# Mutating a minibinder against an Aneurinibacillus L,D-transpeptidase

Target, the L,D-transpeptidase: MIVSSVILCNPSTLIFNNDSVITFLLPIHARPTLSSYDKKGGDRLAYSIHVSLFAHTLTLQQNNRAIKTYPIGVGKMLTRTPIGTFYIINKAPNPGGPYGTMWIGLSKKHYGIHGTNNPASIGKNVSKGCIRMHNRDVNELARIVPIGTPVYIRP

Starting minibinder, 89 residues: QFTIPVSNSPQFRRRMAKYIEEFIKMLEEEGEPDYKDFLKYLKKLLKDFKKGKMSVSELLIKTVMYLMNNGLEGLAHYFLEFIQYKLNQ

Predicted structure:
Amino acid sequence: MIVSSVILCNPSTLIFNNDSVITFLLPIHARPTLSSYDKKGGDRLAYSIHVSLFAHTLTLQQNNRAIKTYPIGVGKMLTRTPIGTFYIINKAPNPGGPYGTMWIGLSKKHYGIHGTNNPASIGKNVSKGCIRMHNRDVNELARIVPIGTPVYIRP
Amino acid sequence: QFTIPVSNSPQFRRRMAKYIEEFIKMLEEEGEPDYKDFLKYLKKLLKDFKKGKMSVSELLIKTVMYLMNNGLEGLAHYFLEFIQYKLNQ
């Protein structure tokens, strides 16, 4: 194996390259690269929500088994839906405007899972960071999951 | 922070070209004016890559360095996450 390294410092990006692997060290500091499953519980009878931003899916799990997957809209690339582990902190039916029929608030301030008045946006990068669902889907989700349900958001 | 396996085998080069094409389509769907110059650049890189003018590593380095040098740092992070995601499919 031949190993080559290239160090680039403008704007302070470091790149290590060899025959089979390239490593980028980017200087943006405020990204929690949390991947999320900090808890693999024993049987809690508890629900968990698993969001894949690139797949545009929200999967509801119970006892570590997927029970339903919903299509979602997520944040645009430059206003990205935050990656990490969050928890449901509140629910508000009929929040009004573009939020459709249900708002489910997350433990990160100003972020939520909500309905939409624009169903065509589902499956796309369209929001300033919130997760959009069809109104029927978010209503169903809100009926199932209690306050405190963990929400794992990953690429 | 990002470790990307690379190869210059014809199969891997074809996969990478497809992933870049998918990323271009995602950028076009968002339609942000700020992506316009990057889209032009990335399409040219892809064209040169398909002609055999650069390695997979060069393609990735040039893409990331363009984004970092042109004030699109968040997009550089997003691009690398996307590539990792596709490679893990």

The structures and binding outcomes here are all computed predictions, with no affinity measurements behind them.

In the starting model, the binder's N-terminal strand paired with the target along Ser20 to Phe24. Its third helix covered a hydrophobic patch formed by target Ile15, Ile22, Phe24 and Leu26. The fourth helix reached target Phe54 and Arg80, while the first met the target loop carrying Lys76 and Met77. All mutations below were in the binder.

## Step 1: Phe2 to Tyr, Glu81 to Asp

Introducing Phe2 to Tyr and Glu81 to Asp gave no real shift in predicted binding. Tyr2 kept the backbone hydrogen bond to target Phe24 and the packing against Leu26. The shorter Asp81 still formed a salt bridge with target Arg80, so both conservative changes appeared to preserve the original roles. The starting design was retained.

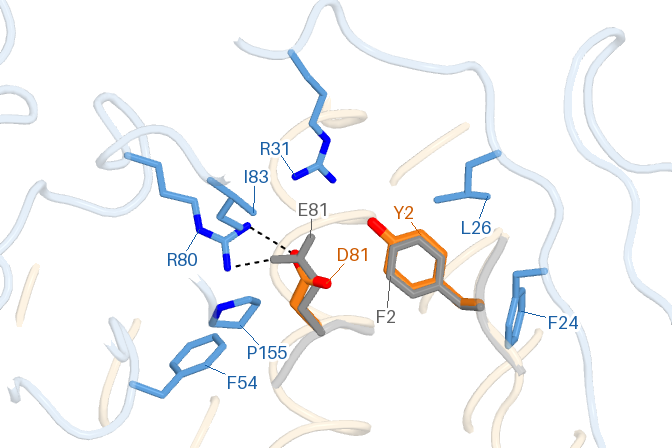
Glu81 to Asp and Phe2 to Tyr, with old side chains gray, new ones orange, and target residues including Phe24, Leu26, Phe54 and Arg80 blue. Dashes in these pictures mark polar contacts in a single prediction; the text follows the consensus of the predictions, so the two can differ.

## Step 2: Ile4 to Val, Leu27 to Met, Glu30 to Arg, Gly74 to Pro

With Ile4 to Val, Leu27 to Met, Glu30 to Arg and Gly74 to Pro, the binder was predicted to rank below the starting design. It could not be placed reliably and was dropped. Glu30 had hydrogen-bonded to target Asn125 and the Met77 backbone. An arginine there, beside target Lys76, may have been repelled, and proline may have strained the fourth helix.

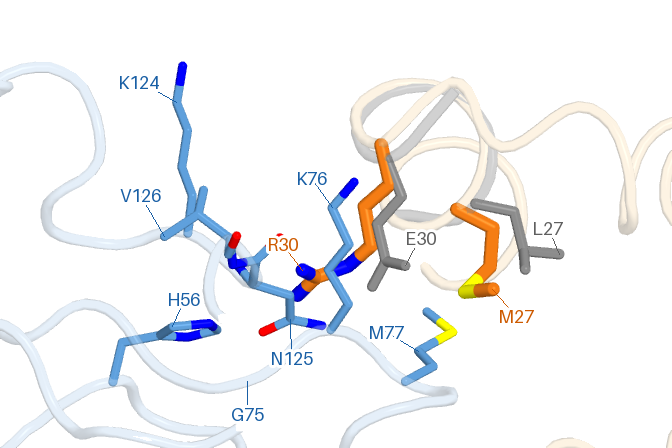
Glu30 to Arg and Leu27 to Met, overlaid on the earlier pose near target Lys76, Met77 and Asn125.

## Step 3: Ile4 to His, His77 to Glu

Ile4 to His and His77 to Glu, placed in the starting design, seemed strongly favorable to predicted binding. His4 kept the backbone hydrogen bond to target Ile22 but gave up packing against Ile22 and Phe24. Glu77 only grazed target Leu26, where histidine had packed. These contacts did not explain the gain, and neither mutation was tested alone. Both were carried forward.

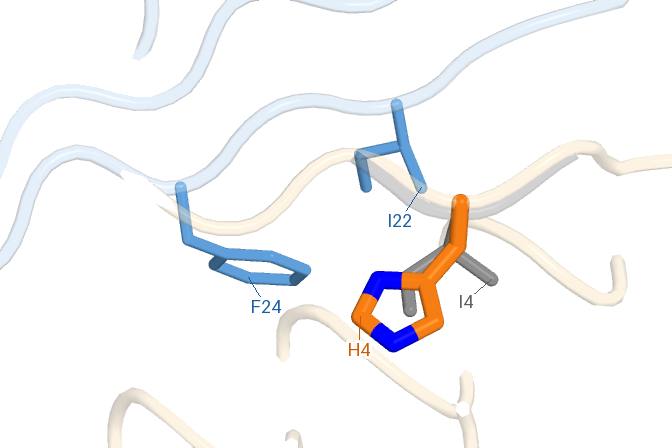
Ile4 to His beside target Ile22 and Phe24.

## Step 4: Tyr78 to Pro, Phe82 to Met

When Tyr78 to Pro and Phe82 to Met were introduced, the modelled complex was far weaker. No dependable pose emerged, and the pair was discarded. Both aromatic rings had rested on target Phe54, and Tyr78 had also contacted target Met77, Arg80 and Asn125. Proline removed that ring and, lacking a backbone NH, probably disturbed the helix.

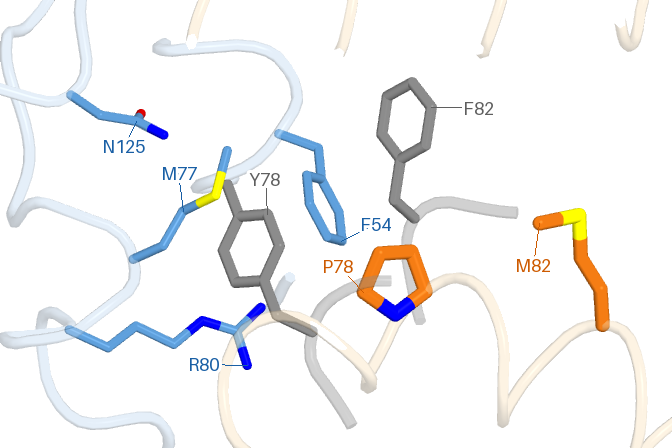
Tyr78 to Pro and Phe82 to Met, overlaid on the earlier pose with target Phe54, Met77, Arg80 and Asn125.

## Step 5: Pro5 to Val, Leu60 to Ala, Tyr78 to Arg, Leu80 to Lys

Introducing Pro5 to Val, Leu60 to Ala, Tyr78 to Arg and Leu80 to Lys brought a steep decline in predicted binding. The binder's placement became uncertain, and nothing was kept. Leu60 and Leu80 had both packed against target Phe24, so shrinking one and charging the other plausibly spoiled the hydrophobic patch. Losing the Tyr78 ring may have added to the cost.

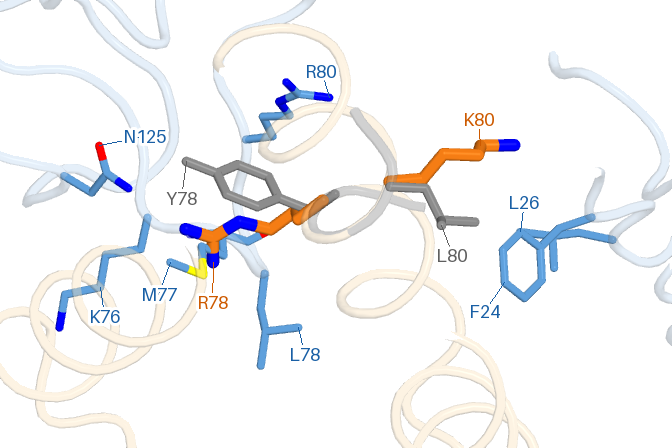
Leu80 to Lys and Tyr78 to Arg, overlaid on the earlier pose near target Phe24, Leu26, Met77 and Arg80.

## Step 6: His4 to Asn, Glu32 to Lys

With His4 to Asn and Glu32 to Lys, the binder was predicted to rank far below the best design so far. The pose moved, and the binder's strand lost its hydrogen bonds to target Ile22, Thr23 and Phe24. The salt bridge from position 32 to target Lys76 also disappeared. Asparagine's low strand propensity and the charge reversal could each have contributed; neither was kept.

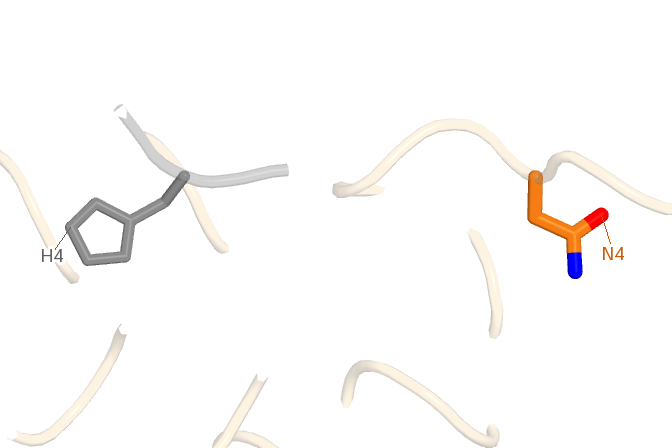
His4 to Asn, with the old binder laid onto the new pose and no target residue near enough to draw.

## Step 7: Glu30 to Ile, Leu75 to Tyr

Glu30 to Ile and Leu75 to Tyr appeared highly unfavorable to computed binding. The variant had no trustworthy pose and was set aside. Isoleucine could not supply the side-chain hydrogen bonding that Glu30 had offered target Met77 and Asn125. Tyrosine may also have been too bulky where Leu75 had met target Met77.

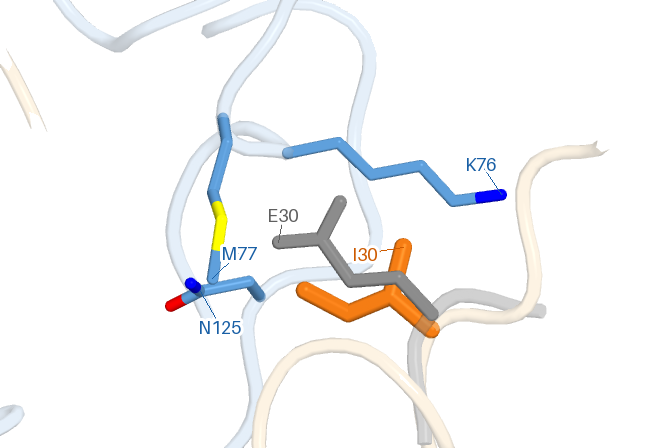
Glu30 to Ile, overlaid on the earlier pose beside target Lys76, Met77 and Asn125.

## Step 8: Val6 to Ala, Phe23 to Pro, Glu29 to Asp, Glu30 to Gln

When Val6 to Ala, Phe23 to Pro, Glu29 to Asp and Glu30 to Gln were introduced, the predicted complex was much weaker. Its geometry was unresolved, and the set was dropped. Proline may have broken the first helix where Phe23 had touched target Met77, while alanine offered less surface to target Ser20, Val21 and Ile22. The effects of the milder changes at 29 and 30 could not be separated out.

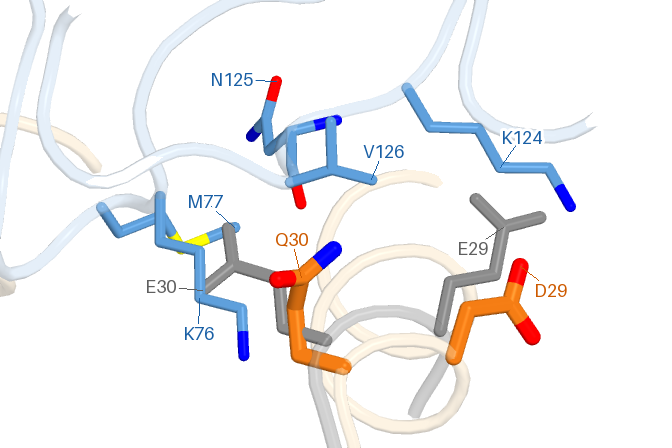
Glu30 to Gln and Glu29 to Asp, overlaid on the earlier pose near target Lys76, Met77, Lys124 and Asn125.

## Step 9: Val6 to Ile, Glu32 to Asp, Asn69 to Leu, Leu80 to Phe

Introducing Val6 to Ile, Glu32 to Asp, Asn69 to Leu and Leu80 to Phe produced a decline in predicted binding. The binder shifted, leaving none of the four in stable contact. Strand pairing with target Ser20 and Phe24 was lost, as was the salt bridge to target Lys76. Even largely conservative swaps apparently upset the fit, and they were not retained.

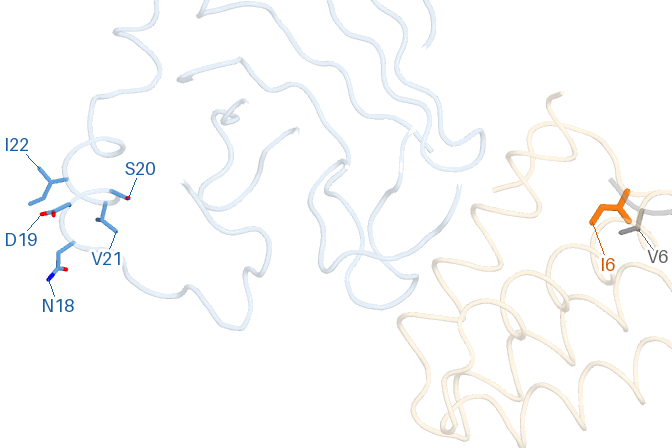
Val6 to Ile with the target segment from Asn18 to Ile22.

## Step 10: Gln1 to Glu, Phe2 to Tyr, Glu30 to Asn, Met65 to Ile

With Gln1 to Glu, Phe2 to Tyr, Glu30 to Asn and Met65 to Ile, the binder's predicted rank fell far below the best design so far. It lacked a reliable pose and was rejected. Tyr2 had been tolerated in step 1, which shifted suspicion to the others. Asn30 may have been too short to reach target Asn125, and branched Ile65 may have fitted poorly against target Cys9, Thr13 and Ile15.

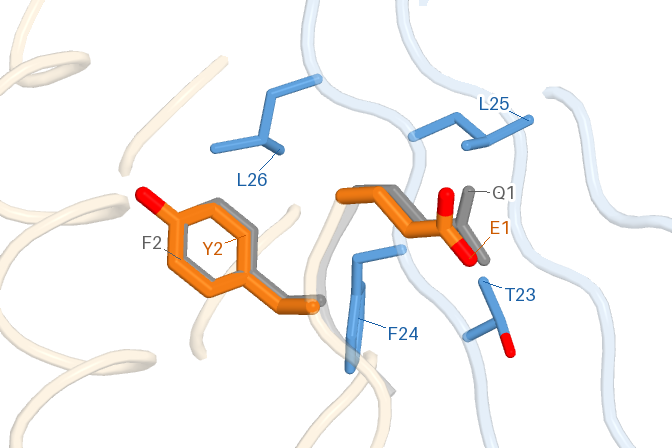
Gln1 to Glu and Phe2 to Tyr, overlaid on the earlier pose along target Thr23 to Leu26.

## Step 11: Tyr35 to Leu, Leu75 to Val

Tyr35 to Leu and Leu75 to Val seemed unfavorable to modelled binding. Val75 still met target Met77, but Leu35 lost the packing against target Leu78. Binder Phe23 and Met26 also stopped packing against target Met77, and binder Glu32 lost its salt bridge. The smaller side chains probably loosened the hold on this loop, and neither was kept.

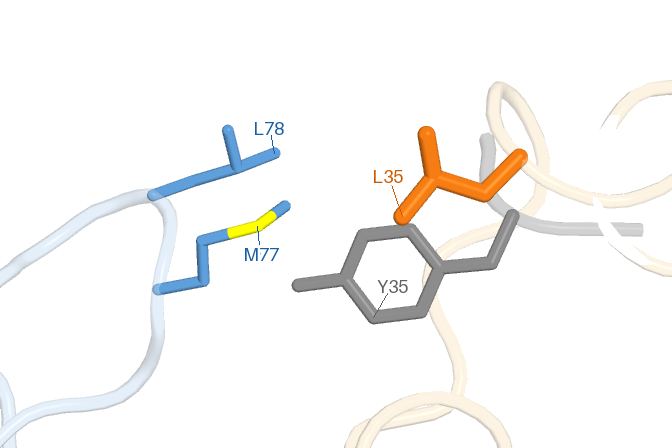
Tyr35 to Leu near target Met77 and Leu78.

## Step 12: Glu30 to Asp, Leu60 to Phe, Phe82 to Arg, Tyr85 to Phe

When Glu30 to Asp, Leu60 to Phe, Phe82 to Arg and Tyr85 to Phe were introduced, the computed complex was far weaker. No convincing arrangement was found, and the set was discarded. Asp30 kept the charge but shortened the reach, Phe60 may have crowded target Phe24, and Arg82 put a charge where a ring had met target Phe54. Any of these could have mattered.

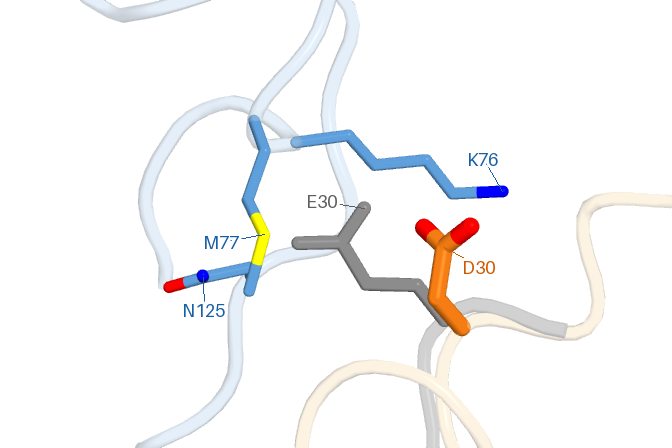
Glu30 to Asp, overlaid on the earlier pose with target Lys76, Met77 and Asn125.

## Step 13: Phe23 to Ile, Met68 to Val, Asn69 to Leu, Leu80 to Phe

Introducing Phe23 to Ile, Met68 to Val, Asn69 to Leu and Leu80 to Phe gave a large drop in predicted binding. Ile23 only brushed target Met77, and Val68 lost methionine's packing against target Leu26 and Pro27. Phe80 retained contact with target Phe24 but not Leu26. Thinner hydrophobic coverage was a likely cause, and the mutations were dropped.

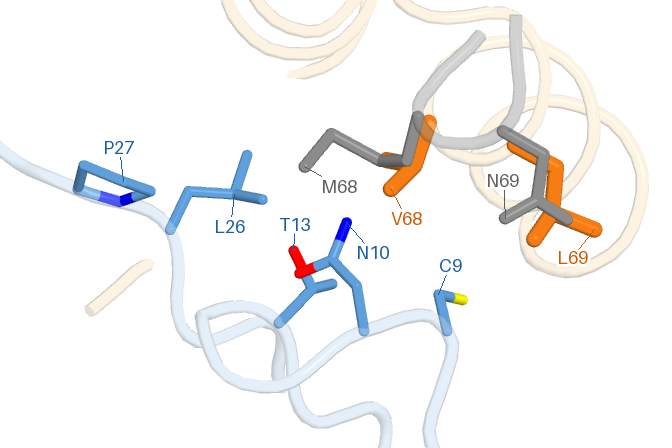
Met68 to Val and Asn69 to Leu among target Cys9, Asn10, Thr13, Leu26 and Pro27.

## Step 14: Leu27 to Ala, Glu81 to Asp

With Leu27 to Ala and Glu81 to Asp, the binder was predicted to rank above the best design so far. Ala27 still touched target Met77, now joined by binder Tyr35. Asp81 formed salt bridges with both target Arg31 and Arg80 and packed against Phe54 and Pro155. The Arg31 bridge, absent when Asp81 appeared in step 1, may have helped, though so may Ala27. Both mutations were carried forward.

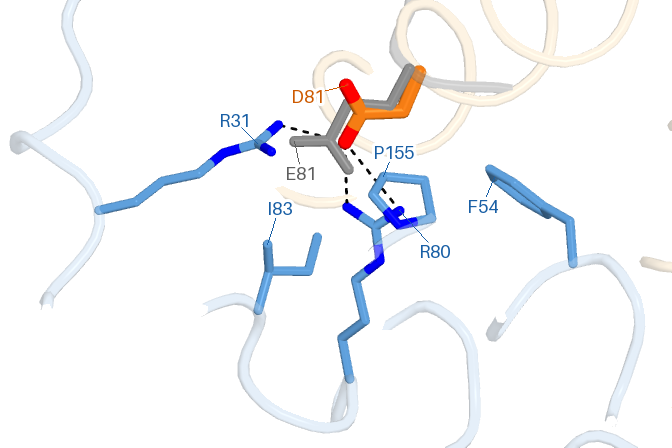
Glu81 to Asp with target Arg31, Phe54, Arg80, Ile83 and Pro155.

## Step 15: His4 to Ile, Asp34 to Glu, Lys51 to Glu, Gly74 to Asp

His4 to Ile, Asp34 to Glu, Lys51 to Glu and Gly74 to Asp together appeared favorable to predicted binding. The restored Ile4 regained packing against target Phe24, and Asp74 added a hydrogen bond to target His29. These were plausible sources of the gain, since Glu34 scarcely reached target Leu78 and Glu51 made no lasting contact. All four were kept. The reversal also hinted that step 3 owed more to Glu77 than to His4.

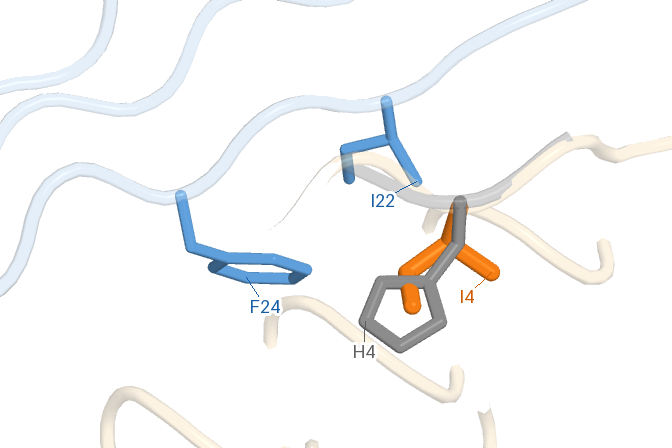
His4 to Ile beside target Ile22 and Phe24.

## Step 16: Phe2 to Tyr, Lys36 to Asp

When Phe2 to Tyr and Lys36 to Asp were introduced, the predicted complex was about as tight as before. Tyr2 preserved the old contacts and added a hydrogen bond to target Arg31, while position 36 had no stable target contact either way. The extra bond brought no evident net benefit, and the pair was not adopted.

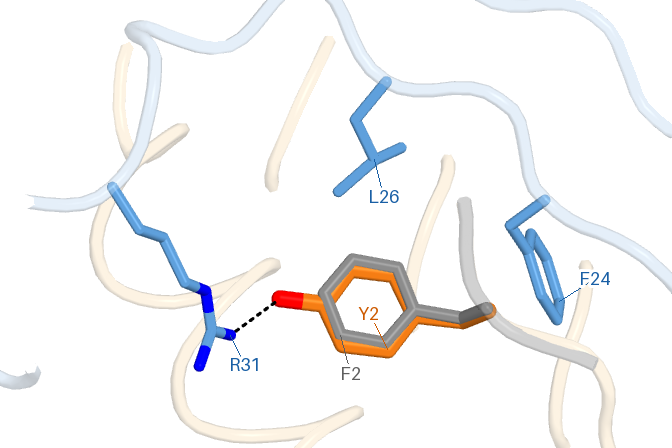
Phe2 to Tyr with target Phe24, Leu26 and Arg31.

## The resulting design

The best design came from step 15 and was predicted to bind far better than the start, with a confidently modelled interface. It carried Leu27 to Ala, Asp34 to Glu, Lys51 to Glu, Gly74 to Asp, His77 to Glu and Glu81 to Asp.

Final sequence: QFTIPVSNSPQFRRRMAKYIEEFIKMAEEEGEPEYKDFLKYLKKLLKDFKEGKMSVSELLIKTVMYLMNNGLEDLAEYFLDFIQYKLNQ

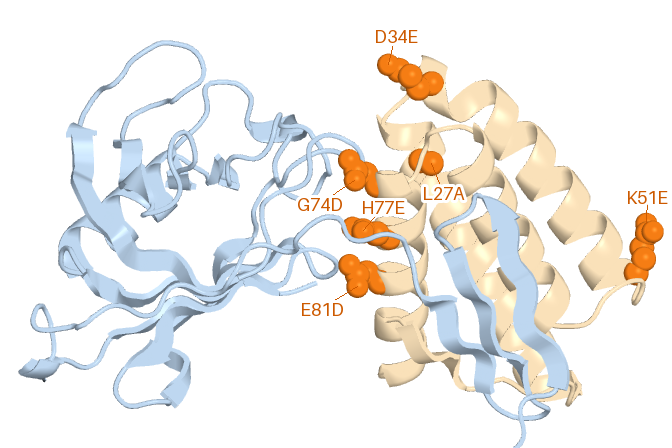
The whole final complex, with the target pale blue, the binder pale orange and side chains that differ from the start as orange spheres.

## What this target wants from a binder

The predictions favored a binder whose Phe2, Ile4 and Val6 paired through their backbones with target Phe24, Ile22 and Ser20, although Tyr2 and His4 were tolerated. Beside that strand, they favored nonaromatic hydrophobic side chains at binder 60, 61, 64, 68 and 80, covering target Ile22, Phe24 and Leu26.

At the target loop from Lys76 to Leu78, the preferred binders offered Glu30 for hydrogen bonds, Glu32 for a salt bridge, and Phe23, Tyr35 and Leu75 for packing, with alanine sufficient at 27. Aromatic binder residues at 78, 82 and 85 surrounded target Phe54. The predictions also favored acids along the fourth helix, with Asp74 facing target His29, Asp81 bridging target Arg31 and Arg80, and Glu77 in a less certain role.

They disfavored variants that put proline in a helix, placed positive charge at binder 30, 32, 78, 80 or 82, or trimmed the packing residues at 23, 35, 68 and 75. Every variant that replaced Glu30 ranked lower. Because mutations always came in groups, these preferences for individual positions remain inferences.